# Nanobody replacements against a methyltransferase

The target is a methyltransferase: MHLPEYERLITALAERVAPGGVLVLSDAVDLTSDRTPDSPYTSVMRAMWRGLRSTIGTDVSWVPSYPHLLRGAGLGPVAAEIHVPPLQPGSPISRFWADTWERSRQAMVATGLVDDAAVDAAVRYLGSDACAALSAGMLTVWGWKPEEDPAVGS

The starting nanobody, numbered sequentially, is: QVQLQESGGGLVQAGGSLRLSCAASGNTDDIFVMGWYRQAPGKEREFVAGIVRRTNIHYADSVKGRFTISRDNAKNTVYLQMNSLKPEDTAVYYCAVILRGFGVVRNSYDYWGQGTQVTVSS

The predicted pose of the binder on its target:
Amino acid sequence: MHLPEYERLITALAERVAPGGVLVLSDAVDLTSDRTPDSPYTSVMRAMWRGLRSTIGTDVSWVPSYPHLLRGAGLGPVAAEIHVPPLQPGSPISRFWADTWERSRQAMVATGLVDDAAVDAAVRYLGSDACAALSAGMLTVWGWKPEEDPAVGS
Amino acid sequence: QVQLQESGGGLVQAGGSLRLSCAASGNTDDIFVMGWYRQAPGKEREFVAGIVRRTNIHYADSVKGRFTISRDNAKNTVYLQMNSLKPEDTAVYYCAVILRGFGVVRNSYDYWGQGTQVTVSS
């Protein structure tokens, strides 16, 4: 598994963190769409992730590796959390996904996994009382920069 | 936008204690790290303590055991309890925050307070 762009970026960012400071990375992670019963939301999310991979090469599967990348860049202690908001009618996360699907509609339909009607149905689902899924989450990973040791072996 | 306001600085005798506070206001929902830095005259700004949520805490070696960081998330306020103060702790103390969000990468703090002076006399 080689994403040298991410490894180089993270290493460069870590070098610019002041001693004792912190590097914070936040990105999307979808741990829920494949583990819940099918819904208008889950079908569209699969198409969205497939479409992003096909068009811009974005692969969110790398995001769970961020803790390892931070340790490899010399940061520690390293910690992580995932925030998994519920989808609720009118919530900020529901608005975010509806907007994201509209921007990605052409790529999503091009996957063959959904058509325009399926995307429209998913937007209606987000506004309905039936909307009860867990959203794709946000992984936040952070690592503290070690302080320089000014007294050792000078 | 986030605004930060420090308070609690002042003059104290060596061995004494002070408690600094920093209240965050504005768009505070995405605040992730809250931290304290300090800058003594003629020196670079240096890390003092940082806190993620309520319990993930990191201290500079020079303050471990003497300083305690804590956070009230309902008030968006971070505190620094400073005990056993030394003349070397004399500095302007700055509060700072890091935000989170999709695609956010931070290697520095997003917002800083104006600072509060702490002076420790012999």
């Amino acid at each position: 598994m080689h994403l040298p762009e991410y490894e180089r970026l993270i290493t460069a960012l870590a070098e610019r963190v002041a001693p004792g400071g912190v590097l914070v990375l936040s990105d999307a992670v979808d741990l829920t769409s494949d583990r819940t019963p099918d819904s208008p939301y889950t079908s569209v999310m699969r198409a969205m992730w497939r479409g992003l991979r096909s068009t811009i090469g974005t692969d969110v599967s790398w995001v769970p590796s961020y803790p390892h990348l931070l340790r490899g860049a010399g940061l520690g202690p390293v910690a992580a959390e995932i925030h998994v908001p519920p989808l609720q009618p009118g919530s900020p996360i529901s608005r975010f996904w509806a907007d994201t699907w509209e921007r990605s509609r052409q790529a999503m339909v091009a996957t063959g996994l959904v058509d325009d009607a399926a995307v429209d149905a998913a937007v209606r689902y987000l506004g309905s009382d039936a909307c009860a899924a867990l959203s794709a989450g946000m992984l936040t990973v952070w690592g503290w920069k070690p302080e320089e040791d000014p007294a050792v072996g000078s | 936008q986030v605004q930060l306001q420090e308070s609690g600085g002042g003059l104290v005798q060596a061995g004494g204690s002070l408690r600094l506070s920093c209240a965050a206001s504005g768009n505070t929902d995405d605040i992730f790290v809250m931290g304290w830095y300090r800058q003594a005259p003629g020196k670079e700004r240096e890390f003092v303590a940082g806190i993620v949520r309520r319990t993930n805490i990191h201290y500079a070696d020079s303050v471990k055991g003497r300083f305690t960081i804590s956070r009230d998330n309902a008030k968006n306020t971070v505190y620094l309890q400073m005990n056993s103060l030394k003349p070397e702790d004399t500095a302007v103390y700055y509060c700072a925050v890091i935000l989170r969000g999709f695609g956010v990468v931070r290697n520095s703090y997003d917002y800083w307070g104006q600072g509060t002076q702490v002076t420790v006399s012999s």

All structures and binding outcomes here are computed, and none has been tested by experiment.

## Phe32Leu and Val52Leu

Binder Phe32 rests on target Val24, Glu81, Thr140 and Trp142, and binder Val52 also touches that tryptophan. With leucine at both positions, is predicted binding increased, decreased or unchanged?

Greatly decreased. No reliable bound arrangement emerges, so contacts cannot tell us why. The starting design remains the incumbent, the best so far.

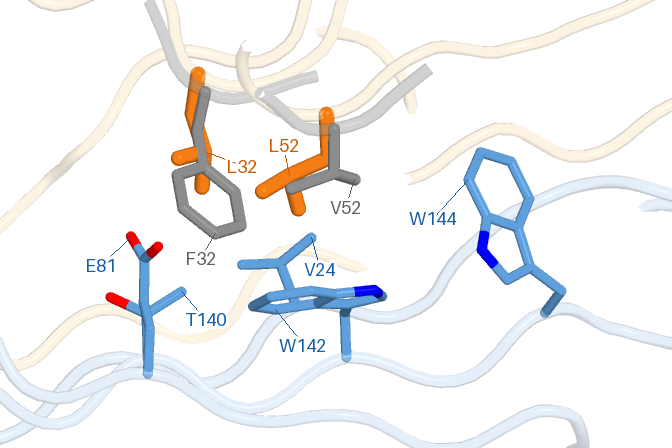
Phe32Leu and Val52Leu, with old side chains gray and new ones orange, beside target Val24, Glu81 and Trp142 in blue. In every panel, a dashed line is a polar contact in that particular model; the text follows the consensus of the predictions, so the two can differ.

## Asn56Tyr and Asn107Thr

In the binder's CDR2 loop, Asn56 hydrogen-bonds to target Trp142; in CDR3, Asn107 bonds to the backbone of target Leu13. Do these replacements strengthen or weaken the modeled complex?

They strengthen it, and both carry forward. Tyr56 lies against target Ala79 and Trp142, and Thr107 against target Leu13, Arg16 and Val17. Broader packing seems to outweigh the lost hydrogen bonds, though neither replacement can be credited alone.

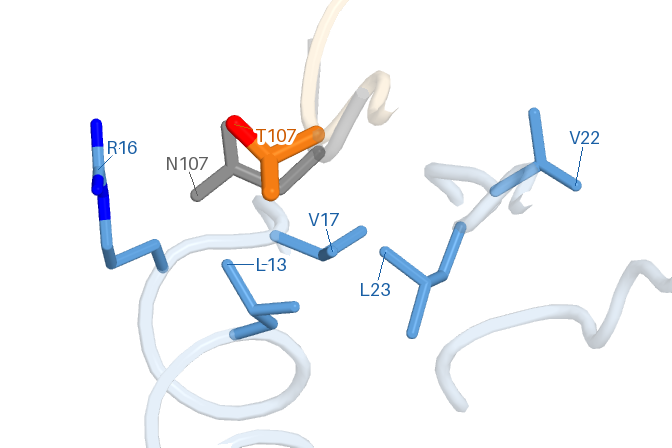
Asn107Thr beside target Leu13, Arg16 and Val17.

## Ile57Ala and Thr107Ile

Binder Ile57 has no lasting target contact, while Thr107 meets target Leu13, Arg16 and Val17. What affinity change is expected?

None to speak of, so the incumbent stays. Ala57 remains uninvolved and Ile107 keeps the same partners, suggesting that this site accepts either branched side chain.

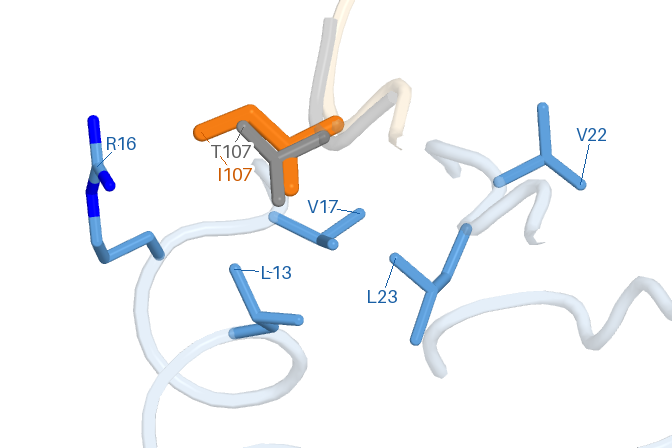
Thr107Ile beside target Leu13, Arg16 and Val17.

## Val52Ile, Ile98Thr and Arg100Gln

Binder Val52 touches target Trp142, Ile98 touches target Val24, and Arg100 forms a salt bridge with target Glu81. Would you call this variant a gain or a loss?

A predicted loss. Ile52 and Thr98 keep their partners, while Gln100 trades the salt bridge for a hydrogen bond to target Thr140. The missing charge may matter, as may placing polar threonine against a valine.

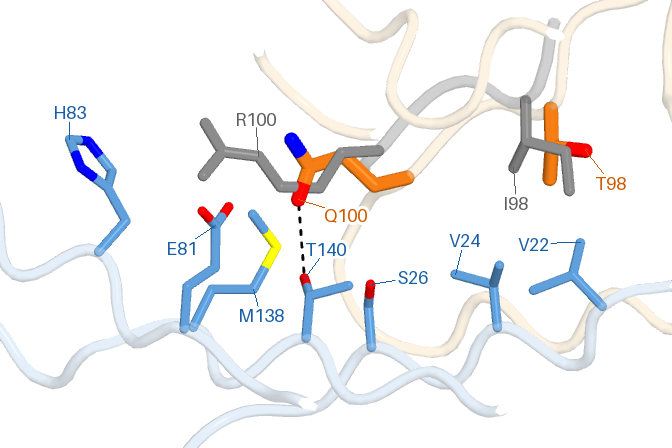
Arg100Gln and Ile98Thr near target Val24, Glu81 and Thr140.

## Phe32Ile, Ile98Trp and Arg106Tyr

Binder Phe32 and Ile98 both lean on target Val24, whose backbone hydrogen-bonds to that of binder Arg106. How should binding compare with the incumbent's?

It is predicted to be badly impaired. The binder shifts, losing backbone bonds to target Val24 and Ser26, and Ile32 reaches only target Thr140. Bulky Trp98, now against target Val22 and Val24, might displace the loop, but the other replacements could contribute.

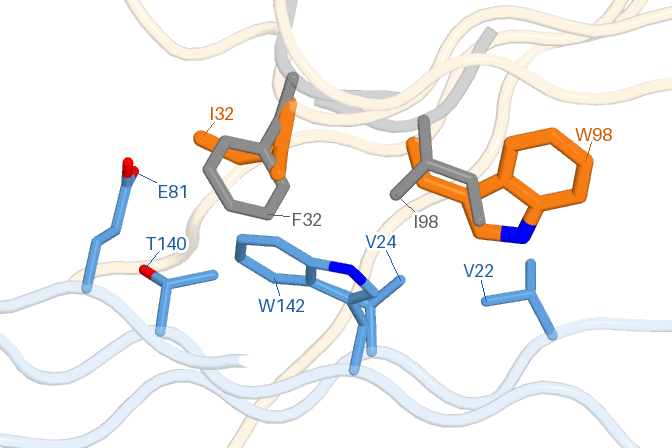
Phe32Ile and Ile98Trp near target Val22, Val24 and Thr140.

## Phe32Arg and Arg106Ile

Binder Phe32 covers the target strands around Val24 and Trp142, and binder Arg106 pairs with the target backbone. Is modeled binding increased, decreased or unchanged?

Sharply decreased. There is no dependable complex to inspect. Burying a charge on a largely nonpolar patch could be costly, but that is conjecture.

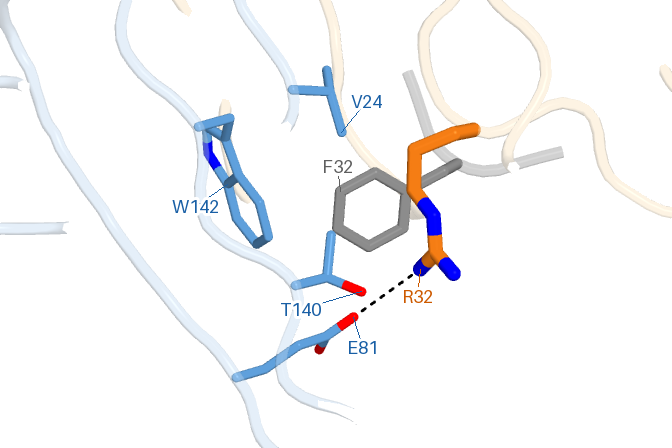
Phe32Arg with target Val24, Glu81, Thr140 and Trp142.

## Phe32Leu and Thr107Gly

Binder Phe32 spans target Val24, Glu81, Thr140 and Trp142, while binder Thr107 sits against the target helix bearing Leu13 and Arg16. Does shrinking both strengthen or weaken the complex?

It weakens the predicted complex. Leu32 retains only target Val24, and Gly107 merely grazes target Val17 and Val22. Binder Arg100 and Phe102 also lose packing, perhaps because glycine loosens CDR3.

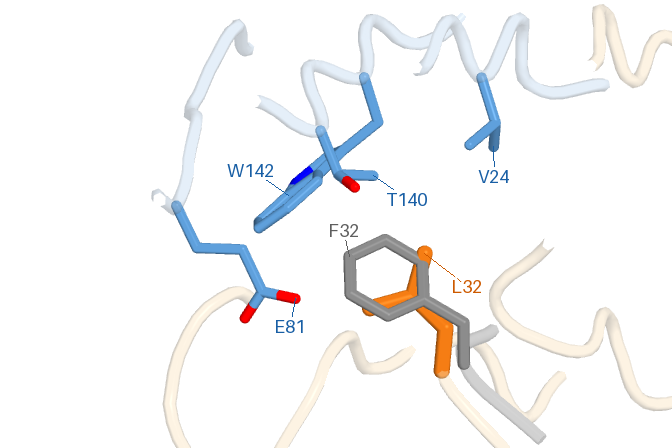
Phe32Leu with target Val24, Glu81, Thr140 and Trp142.

## Tyr56Asn and Thr107Leu

Binder Tyr56 contacts target Ala79 and Trp142, and Thr107 contacts target Leu13, Arg16 and Val17. What is the expected change in affinity?

A decrease. Leu107 keeps those neighbors. Asn56 recovers its hydrogen bond to target Trp142 but misses Ala79, and binder Val33 and His58 lose contacts gained alongside tyrosine. This suggests, without isolating it, that the ring is useful.

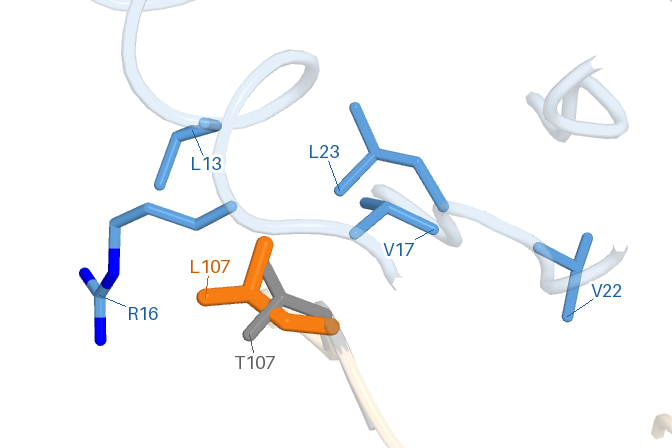
Thr107Leu beside target Leu13, Arg16 and Val17.

## His58Gly, Phe102Leu and Tyr109Phe

Binder His58 lies on target Pro77 and Trp144, Phe102 on target Ala28, Phe96 and Met138, and Tyr109 on target Val22. In your view, is this a gain or a loss?

A large predicted loss. Phe109 keeps its partner and Leu102 still reaches target Phe96 and Met138, but Gly58 scarcely meets target Trp144. Uncovering that tryptophan is one plausible cost.

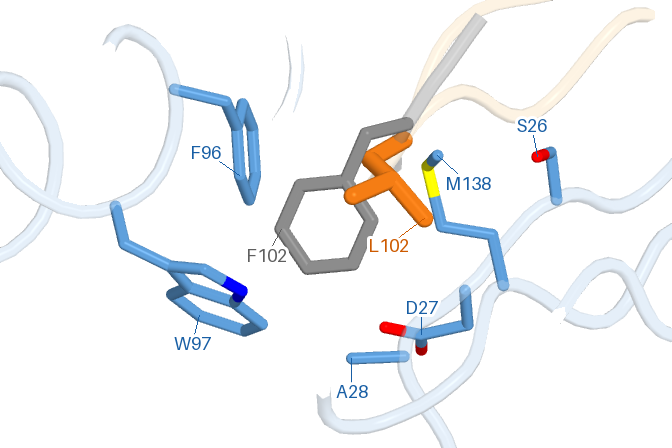
Phe102Leu near target Asp27, Ala28, Phe96 and Met138.

## Gly50Arg, Tyr56Ile and Val104Phe

Binder Gly50 brushes target Trp144, Tyr56 covers target Ala79 and Trp142, and Val104 shares a backbone hydrogen bond with target Ser26. What outcome is expected relative to the incumbent?

Predicted binding is severely impaired. Phe104 keeps the backbone bond and Arg50 bonds to target Gly20, but Ile56 disengages, and binder Phe32 and Phe47 lose packing. Fitting arginine into a glycine's space may disturb its neighbors.

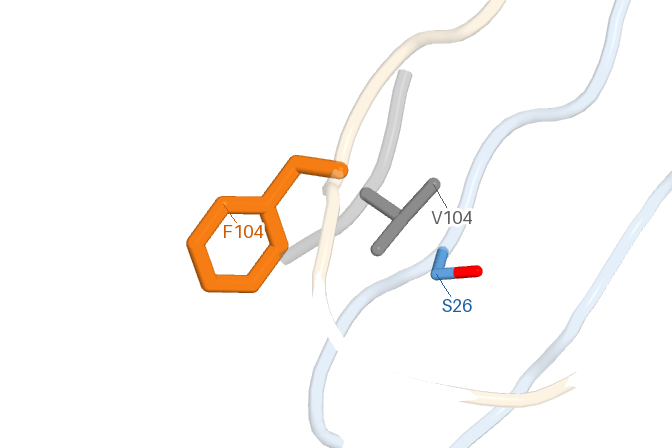
Val104Phe beside target Ser26.

## Val52Ile, Arg106Leu and Thr107Leu

Binder Val52 touches target Trp142, Arg106 pairs with the backbone of target Val24, and Thr107 meets the target helix. Would you classify predicted binding as increased, decreased or unchanged?

Greatly decreased. Ile52 adds contact with target Trp144, but Leu107 retains only target Leu13, and backbone bonds to target Val24 and Ser26 vanish. Although Arg106 bonds through its backbone, its side chain may help hold the loop in shape.

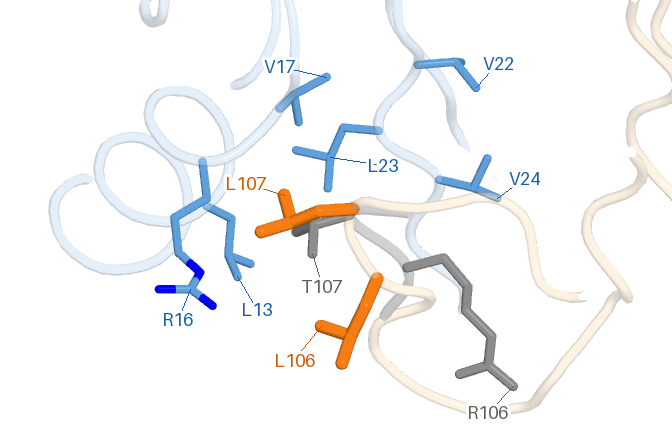
Thr107Leu and Arg106Leu near target Leu13, Arg16 and Val24.

## Phe32Tyr and Phe102Tyr

Binder Phe32 borders target Val24 and Glu81, while Phe102 touches target Ala28, Phe96 and Met138. Does adding a hydroxyl to each strengthen or weaken the modeled complex?

It does neither, and the incumbent stays. Tyr32 hydrogen-bonds to target Glu81 but leaves Val24, and Tyr102 keeps only target Met138. The new bond may offset reduced packing.

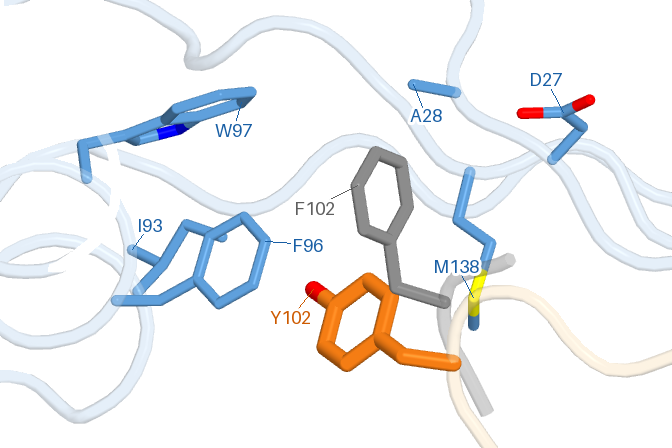
Phe102Tyr near target Ala28, Phe96 and Met138.

## Phe32Leu

In CDR1, binder Phe32 contacts target Val24, Glu81, Thr140 and Trp142. What affinity change is expected from leucine alone?

An increase, so Leu32 joins the incumbent. The contacts do not explain it: Leu32 touches only target Trp142, binder Arg100 loses its salt bridge, and binder Gly103 loses its backbone bond to target Ser26.

This implicates Thr107Gly in the earlier pairing with Phe32Leu. It also casts suspicion on Val52Leu, although that variant came from the starting design.

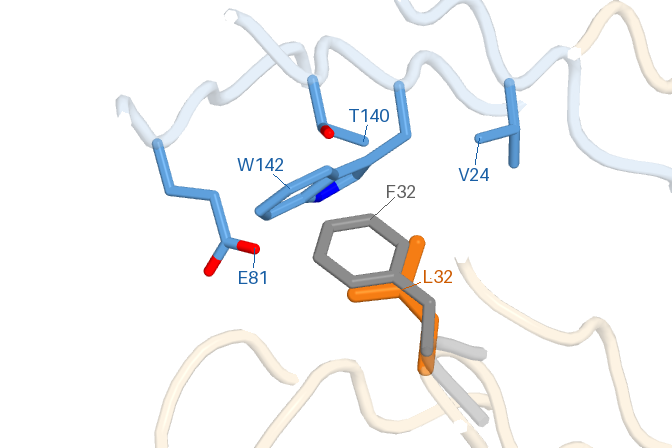
Phe32Leu with target Val24, Glu81, Thr140 and Trp142.

## Ile51Glu, Val52Ile and Ile98Val

Binder Ile51 skims target Trp144, Val52 touches target Trp142, and Ile98 touches target Val24. Would you judge this variant a gain or a loss?

A heavy predicted loss. Glu51 makes no stable contact, yet Ile52 reaches both tryptophans, Val98 keeps its partner, and the salt bridge and backbone bond just lost return. Contacts offer little explanation; a charge at position 51 might disturb the nanobody's own fold.

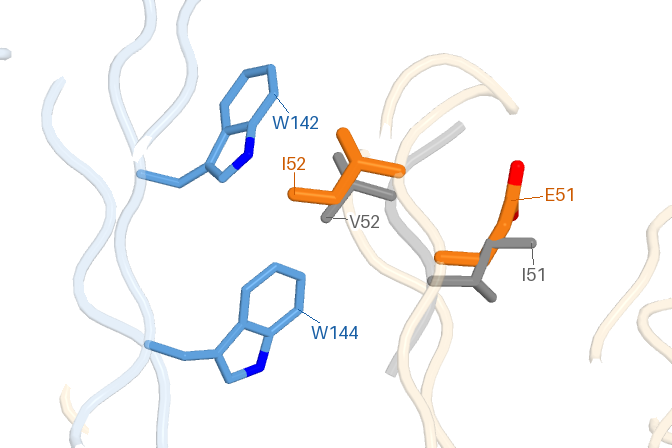
Val52Ile and Ile51Glu near target Trp142 and Trp144.

## Gly101Leu, Gly103Leu and Val105Asn

The backbone of binder Gly101 hydrogen-bonds to target Ser26, which binder Gly103 only grazes. Binder Val105 rests on target Leu13 and Leu25. How should binding compare with the incumbent's?

It is predicted to improve, and all three replacements carry forward. Leu101 makes little contact, but Leu103 bonds through its backbone to target Ser26 and nestles against Asp27, Ala28, Phe96 and Met138. Asn105 keeps target Leu25 and bonds to the Ser26 backbone, while binder Val104 loses its bond there. Filling this mostly nonpolar patch while retaining hydrogen bonds probably helps, though the individual contributions are unresolved.

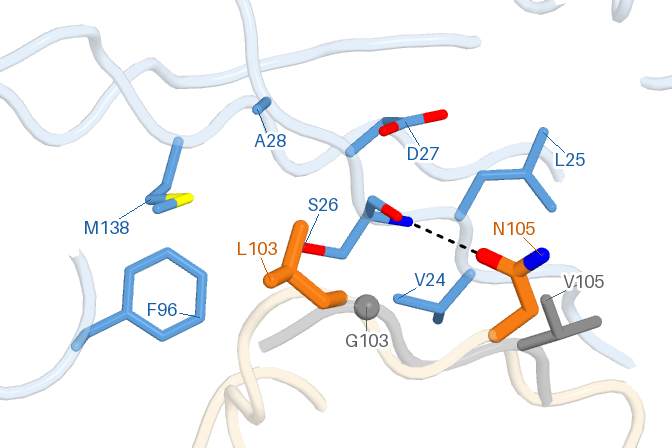
Gly103Leu and Val105Asn near target Leu25, Ser26, Phe96 and Met138.

## The resulting design and what the target favors

The overall best design is: QVQLQESGGGLVQAGGSLRLSCAASGNTDDILVMGWYRQAPGKEREFVAGIVRRTYIHYADSVKGRFTISRDNAKNTVYLQMNSLKPEDTAVYYCAVILRLFLVNRTSYDYWGQGTQVTVSS

It carries Phe32Leu, Asn56Tyr, Gly101Leu, Gly103Leu, Val105Asn and Asn107Thr, and is predicted to bind far better than the starting nanobody.

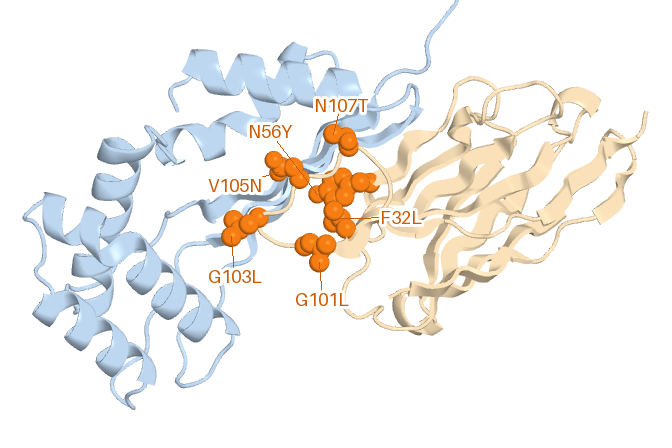
The final complex, with the target pale blue, the binder pale orange and the changed side chains as orange spheres.

The predictions favor nonpolar and aromatic cover for the target's strands. Binder Leu32 and Ile98 cover target Val24; binder Leu32, Val52 and Tyr56 surround target Trp142; and binder Val33, Phe47 and His58 meet target Trp144. Binder Arg53 supplies a positive charge for target Glu81. Only the preference for leucine over phenylalanine at position 32 was tested alone.

In CDR3, they favor hydrogen bonds along the target strand, from binder Arg106 to target Val24 and from binder Leu103 and Asn105 to target Ser26. Hydrophobic side chains at binder positions 102 and 103 cover target Met138, and threonine or isoleucine at 107 suits the target helix.

They argue against glycine at binder position 107 and, less certainly because replacements came together, against replacing Arg106, Val52 or Ile98, removing the rings at 56 or 58, or introducing charge at 32, 50 or 51. An extra salt bridge or hydrogen bond does not by itself ensure better predicted binding.